The starting design is an 86-residue minibinder against a fimbrial-type adhesion domain-containing protein from Burkholderia. Every structure and binding outcome here is computed, and none is measured.

Target sequence: MIALGMCATHAFADTTAGDGTLTFKGSVNAQTCQVSDADKTKTVTLPTVQAQTLNAAGDTSGQQYFAIHVTGCDHGADAAKKVATSFSSQYFDPNTGTLTSTSAGAQNVNVQLLNGDYSVIKVGDGSSSTPIAIDDGGSATMPFYAQYYATGAAGKGDVNANATFTLTYQ

Starting binder: MKELVRKRVTDEDGKEMEVIVFENKNGEIILRMEELTSSPIKLTDEEIDLLYGHPEAVLKLLKEQPEKITIEEFREILEKLKEELQ

In silico complex, binder last:
């Protein structure tokens, strides 16, 4: 029999109200922050480290502070209160969330990103960084660290990594 | 991780944060800030960049301070840092 729903199949009766309700709640807010010109294309230079500091998978070394500064954020009563960053790259290790090198230099070394509170940022999982409050003037500074991350005993050579970012709001 | 200093900063509105400087396994000096109240103490972009960009100098200046300091005292420390970096 080829009755497309013509077989009178019905919802099962149960001992309670039987049917459920799903509620979808969300919001749309203004997204008005501008990345400062200096941060739109930024090079972060990590210090040179010795390979022995990166001798086993999971070793880290060579931390370097960097920031993303935003201005011109909407800051009225109905505006987003916090801003964060989502990092992306075509070249990342999905197991560790670290950026892989685009150069043929040092073997077994990636770049890990950290929030200013030292928590790990995993690239590629769609998450945002630690949110930072937008000040009354519509500005914020999002602090980060970058560092080398070993995937094995590091070889010598250059490490070059790339990421793009977008702003997210709360 | 070896914590070297921990300072609590309080403003006039009762907002608090901690500034922590620690040493990792490789001897690198790192700064962290933690919000202790639901509303953060607002620092300027320049102040944030000074703190995170110069953890060794911040450590040196903070070692001379009591465990609890006001935001005004903290900003005086940042002015000293700016002078030392010139």
């Amino acid at each position: 029999m080829i009755a497309l729903g013509m077989c009178a199949t019905h919802a099962f009766a149960d001992t309670t109200a039987g049917d459920g309700t799903l509620t979808f709640k969300g919001s749309v807010n203004a997204q008005t922050c501008q990345v400062s010109d200096a941060d739109k294309t930024k090079t972060v230079t990590l210090p040179t480290v010795q390979a022995q500091t990166l001798n086993a998978a999971g070793d880290t070394s060579g931390q370097q502070y960097f920031a993303i500064h935003v201005t011109g954020c909407d800051h009225g009563a109905d505006a987003a209160k916090k801003v964060a960053t989502s990092f992306s790259s075509q070249y990342f290790d999905p197991n560790t969330g670290t950026l892989t090198s685009t150069s043929a230099g040092a073997q077994n070394v990636n770049v890990q990103l950290l929030n200013g509170d030292y928590s790990v940022i995993k690239v590629g999982d769609g998450s945002s960084s630690t949110p930072i409050a937008i000040d009354d003037g519509g500005s914020a500074t999002m602090p980060f660290y970058a560092q080398y991350y070993a995937t094995g005993a590091a070889g010598k050579g250059d490490v070059n990594a790339n990421a793009t970012f977008t702003l997210t709001y709360q | 991780m070896k914590e070297l200093v921990r300072k609590r900063v309080t403003d006039e509105d009762g907002k608090e944060m901690e500034v922590i400087v620690f040493e990792n396994k490789n001897g690198e000096i790192i700064l962290r800030m933690e919000e202790l109240t639901s509303s953060p103490i607002k620092l300027t972009d320049e102040e944030i960049d000074l703190l995170y960009g110069h953890p060794e100098a911040v450590l040196k200046l903070l070692k001379e301070q009591p465990e609890k300091i006001t935001i005004e005292e903290f900003r005086e420390i940042l002015e000293k840092l700016k002078e030392e970096l010139q």

The binder sits on the target mainly through its third strand and first helix. On the strand, E28 hydrogen-bonds to the backbone of target G62 and Q63, I30 lies against Q63, Y118 and Y145, the L31 backbone bonds to Y145, and R32 rests on D117. On the helix, D45 meets target H69 and T141, I48 touches T141, D49 hydrogen-bonds to Y65 and H69, and Y52 covers Y65, G116, P143 and Y145. Binder loop residues M1 and N26 reach target Y118 and T60, respectively.

## Variant 1

Between the starting design and the I29Y+T44S+D45Q+L78I variant, the better predicted binder is the variant. Binder Q45 stays against target H69 and trades the hydrogen bond to T141 for bonds to the backbone of V70 and A140, plausibly through its longer reach and donor amide. Binder Y29 gains a backbone bond to target Q63, while Y52 leaves target G116. S44 and I78 make no lasting contact. No change is isolated, and all four enter the working design.

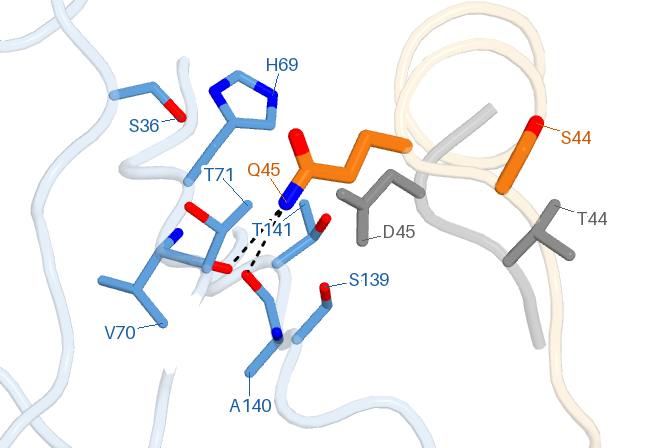
D45Q and T44S near target H69, V70 and A140, with old side chains gray, new ones orange and target residues blue. Dashes in these pictures mark polar contacts in a single prediction; some don't hold up in repeat predictions, and the text doesn't count them.

## Variant 2

M17G+E28K in the binder is expected to raise affinity for the target. K28 gives up the glutamate's contacts with target G62 and Q63, and position 17, on strand 2, stays off the interface. Elsewhere, binder N24 gains a hydrogen bond to target Y118 and binder K42 leaves target D135. The new bond may help, but the contacts do not clearly explain the gain. Both changes are kept.

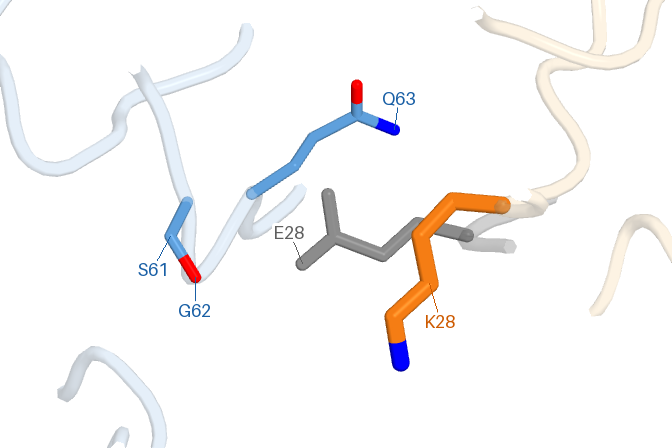
E28K beside target S61, G62 and Q63.

## Variant 3

What D49L produces is much weaker predicted binding. Binder D49 lies against target Y65 and H69 and hydrogen-bonds to both; with leucine, the binder cannot be placed reliably. Leucine is similarly branched but has no polar tip, which suggests that those bonds anchor the helix. D49 stays.

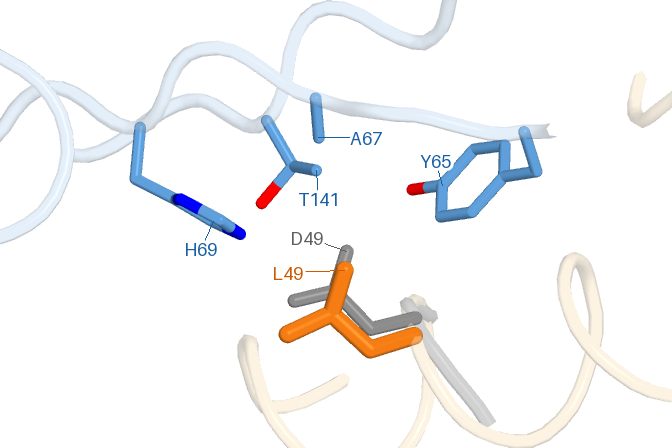
D49L overlaid on the working design's pose, by target Y65 and H69.

## Variant 4

E35R+Q45N — predicted call: far worse. In the working design, E35 on strand 3 bonds to the backbone of target A133, and Q45 to that of V70 and A140. The variant has no dependable binding mode. Asparagine may be too short to span the gap, though the charge reversal at 35 could also be responsible. Neither change is kept.

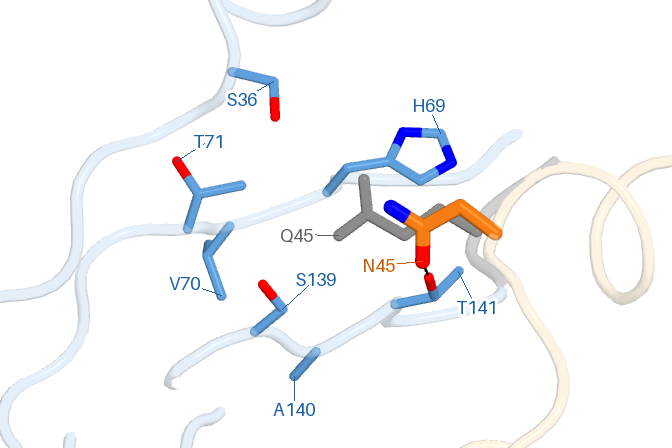
Q45N near target H69, V70 and A140.

## Variant 5

Of the working design and the I77V variant, neither is predicted to bind appreciably better. Position 77, on helix 3, makes no lasting target contact with either side chain, so losing a methyl group there plausibly matters little. Binder K28 now touches target Q63, without evident benefit. I77 stays.

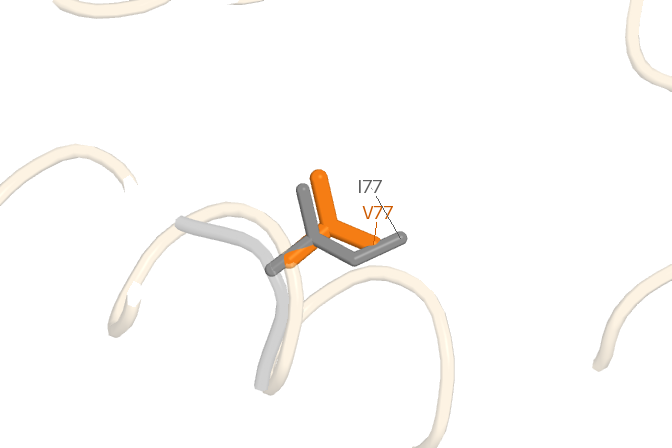
I77V, with no target residue near enough to draw.

## Variant 6

N24S+E35A+I48L+D49N is expected to lower affinity sharply. The original residues all touch the target: N24 at Y118, E35 at A133, I48 at T141, and D49 at Y65 and H69. No convincing complex emerges once they are replaced. Neutral asparagine may be a poorer hydrogen-bond acceptor than aspartate at 49, but its share cannot be separated. The working design stands.

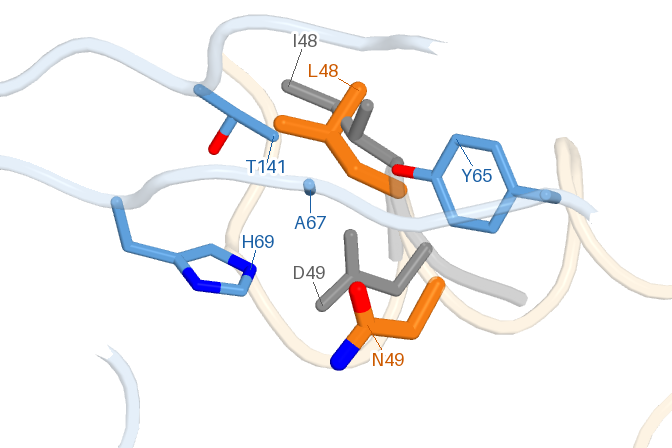
D49N and I48L overlaid on the working design's pose, near target Y65, H69 and T141.

## Variant 7

What L31V+P40V yields in the model is much weaker binding. V31 loses the backbone hydrogen bond to target Y145 and only grazes it and G116. In the loop, V40 loses proline's contact with target A133 and D135, and the salt bridge from binder K15 to target D136 also goes. Branching close to the backbone may shift the strand, and removing proline may loosen the loop. Both changes are dropped.

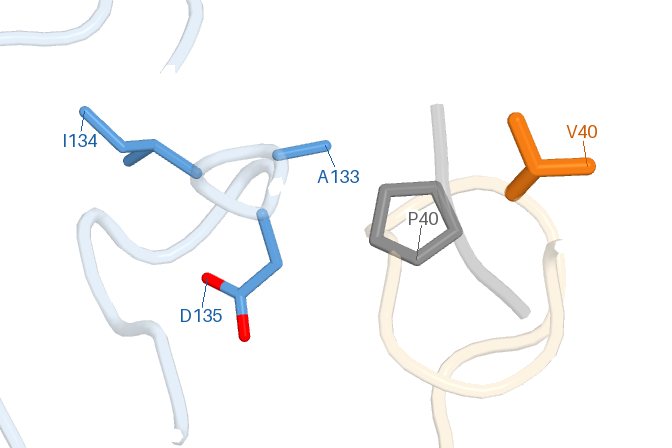
P40V beside target A133, I134 and D135.

## Variant 8

L31F+R32Y+D49N+Y52R — predicted call: far worse. These changes alter both the strand's hold on target Y145 and D117 and the helix's hold on Y65, H69 and P143. The binder's placement becomes uncertain, so there are no trustworthy new contacts to show which change matters. None is carried forward.

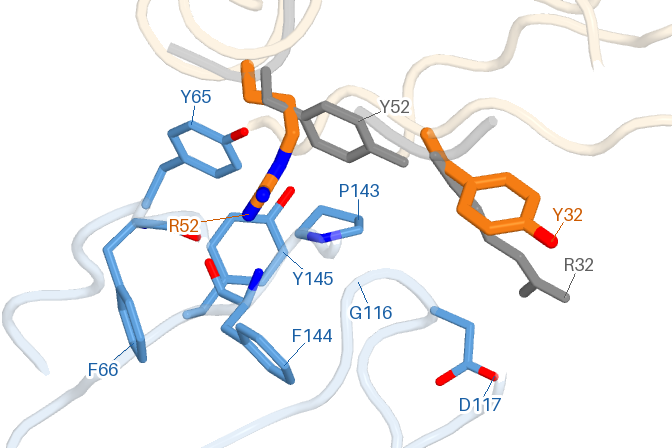
Y52R and R32Y overlaid on the working design's pose, near target Y65, D117 and P143.

## Variant 9

Between the working design and the D49F variant, the better predicted binder is by far the working design. A phenyl ring could in principle stack with target Y65 or H69, but it cannot replace the aspartate's hydrogen bonds, and the variant finds no reliable fit. As with leucine, hydrophobic surface seems a poor substitute for polar pairing here.

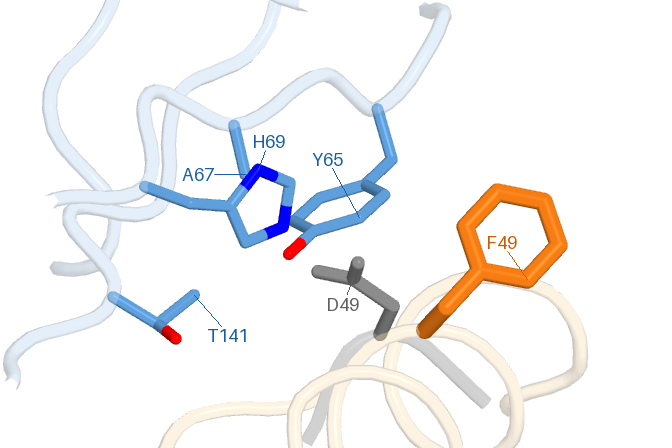
D49F overlaid on the working design's pose, by target Y65, A67 and H69.

## Variant 10

L31I+Y52W is expected to lower affinity greatly. W52 keeps the tyrosine's contacts with target Y65 and P143 and adds Y145. I31, however, loses the backbone bond to target Y145, just as V31 did. Both residues branch at the beta carbon, which strengthens the suspicion that this shape displaces the strand, although the bulkier tryptophan may contribute. L31 and Y52 stay.

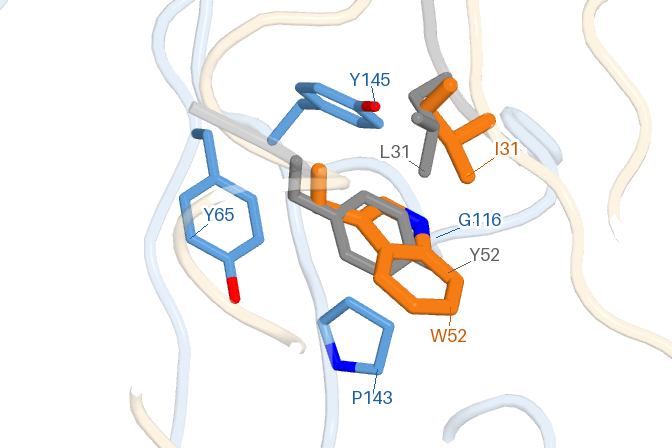
Y52W and L31I near target Y65, P143 and Y145.

## Variant 11

What E35D+F74L produces is tighter predicted binding. The shorter D35 keeps the negative charge but loses the bond to the backbone of target A133, which it now only brushes. Position 74, on helix 3, is off the interface before and after. The contacts do not explain this gain. Both changes join the working design.

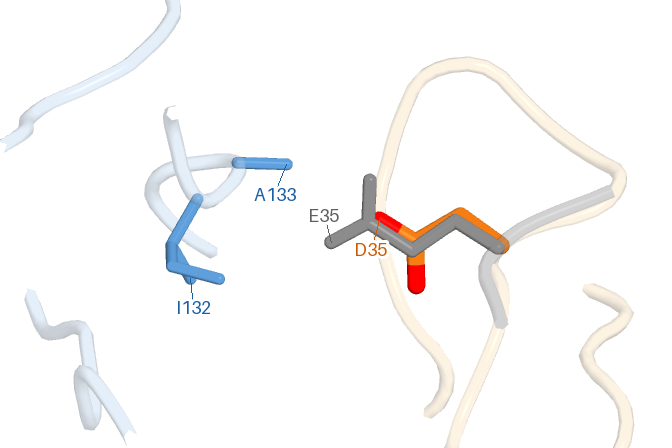
E35D beside target I132 and A133.

## Variant 12

R32N — predicted call: better. Arginine rests on target D117 without forming a salt bridge, whereas asparagine lies against both G116 and D117. Binder N24 adds a hydrogen bond to target Q63 and packing against Y118, and binder N26 adds a bond to target T60. The compact side chain may let the sheet settle closer. N32 is kept.

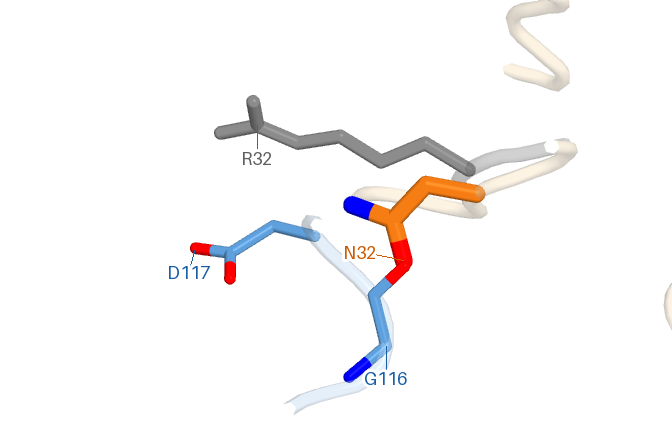
R32N beside target G116 and D117.

## Variant 13

Of the working design and the N32K+Q45F+D49N+Y52P variant, the working design is predicted to bind far better. The variant has no well-defined position on the target. F45 cannot make glutamine's bonds to target V70 and A140, N49 removes the charge beside H69, and K32 returns a long side chain to the D117 site. Proline removes the ring that meets target Y65 and P143 and may distort the helix. Any of these could contribute.

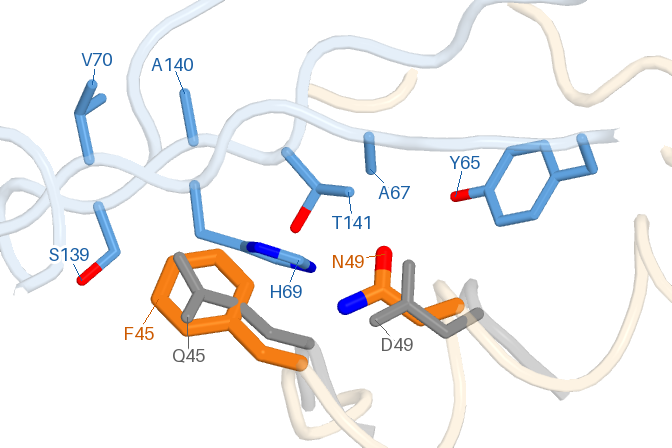
Q45F and D49N overlaid on the working design's pose, near target Y65, H69 and A140.

## Variant 14

N24T+Y52Q is expected to reduce affinity substantially. Binder N24, on strand 2, bonds to target Q63 and Y118, while Y52 lies against target Y65 and P143. With both replaced, no credible docking remains. Glutamine lacks the flat face that suits those rings, and threonine may not reach asparagine's partners. Neither is kept.

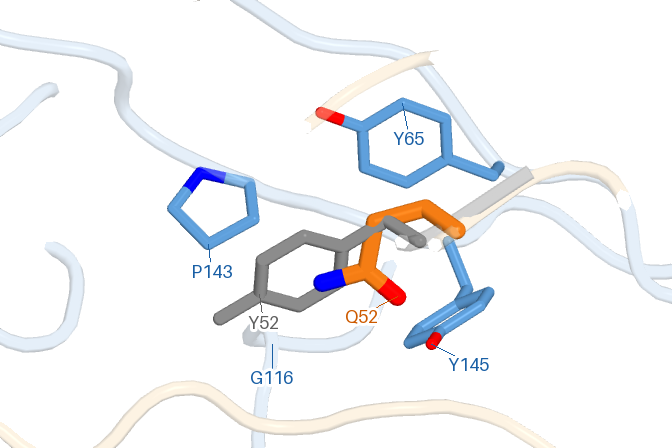
Y52Q overlaid on the working design's pose, near target Y65 and P143.

## Variant 15

What N24T+N32R+D35N+G53A gives is much weaker computed binding. T24 still touches target Y118 but loses the hydrogen bonds to it and Q63. R32, reversing a favorable change, only skims target D117, and N35 leaves A133. The binder also loses its L31 bond to target Y145, its K15 salt bridge to D136 and its P40 contact with D135. New contacts from binder A53 to target Y65, and from binder S38 to target A133 and D135, apparently do not compensate. The variant is set aside.

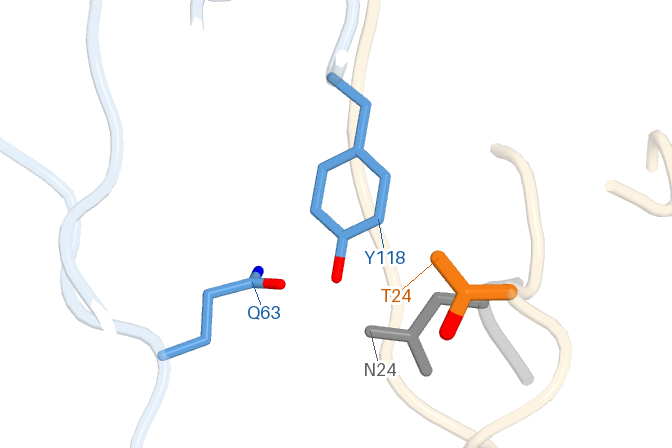
N24T beside target Q63 and Y118.

## Variant 16

K25I+I30R+N32D+D35S — predicted call: far worse. R30 keeps isoleucine's contact with target Y118 but loses Y145. D32 leaves target G116 and D117, perhaps through repulsion between the aspartates. I25 and S35 shed only marginal contacts. The bonds from binder N24 and L31 to target Q63 and Y145 disappear, suggesting that the sheet lifts away. The working design is unchanged.

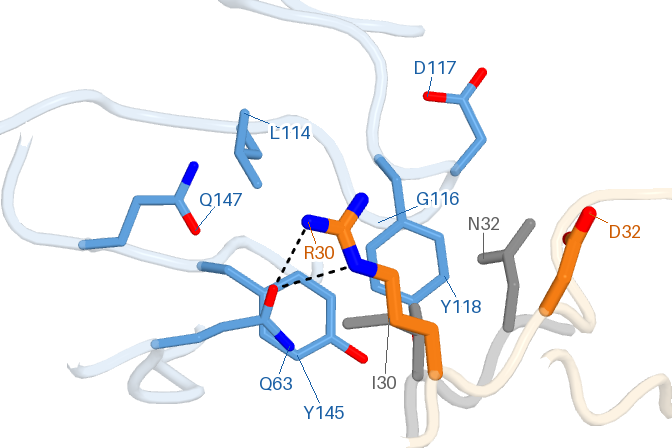
I30R and N32D near target D117, Y118 and Y145.

## Variant 17

Between the working design and the Q45F+D49E variant, the prediction strongly favors the working design. E49 preserves the hydrogen bonds to target Y65 and H69. F45 lies against target H69, T71 and S139 but forfeits the bonds to V70 and A140, and binder Y29 loses its backbone bond to target Q63. Lost polar contacts are a likely cause, though the longer glutamate could also shift the helix. Neither change is kept.

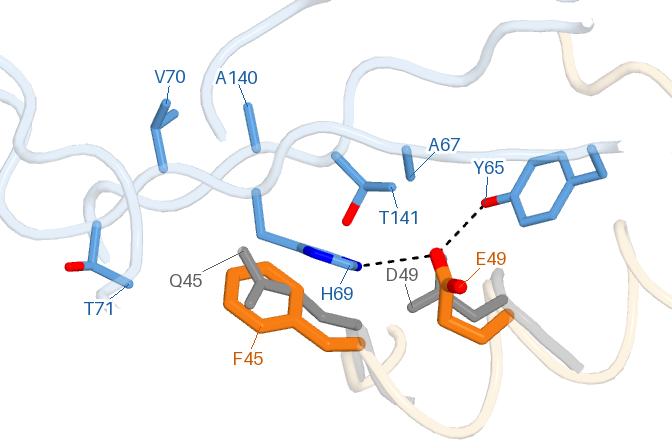
Q45F and D49E near target Y65, H69, V70 and A140.

## Final design

The best design is variant 12, which carries M17G+E28K+I29Y+R32N+E35D+T44S+D45Q+F74L+L78I. It has a confidently modelled interface and is predicted to bind far better than the start.

Final binder: MKELVRKRVTDEDGKEGEVIVFENKNGKYILNMEDLTSSPIKLSQEEIDLLYGHPEAVLKLLKEQPEKITIEELREIIEKLKEELQ

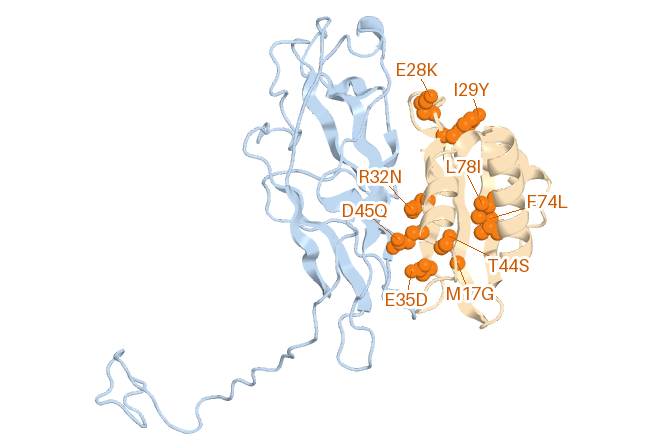
The final complex, with the target pale blue, the binder pale orange and side chains that differ from the start as orange spheres.

## What the predictions favor

On the binder's first helix, the predictions favor aspartate at 49, hydrogen-bonded to target Y65 and H69. Leucine or phenylalanine alone is very costly there, while asparagine and glutamate appear only within unfavorable combinations. Grouped changes also point to glutamine at 45, reaching the backbone of target V70 and A140, and tyrosine at 52, against Y65 and P143.

On the binder's sheet, the clearest preference is for compact, neutral asparagine over arginine at 32, beside target G116 and D117. Less directly, the predictions support asparagine at 24 for bonding to target Q63 and Y118, hydrophobic isoleucine at 30 against Y118 and Y145, and leucine at 31 with its backbone bonded to Y145. Binder P40 and K15 add contacts around target A133, D135 and D136.

The changes to avoid, on this evidence, are hydrophobic replacements for the helix's hydrogen-bonding residues and, more tentatively, beta-branching at 31 and charge at 30 or 32.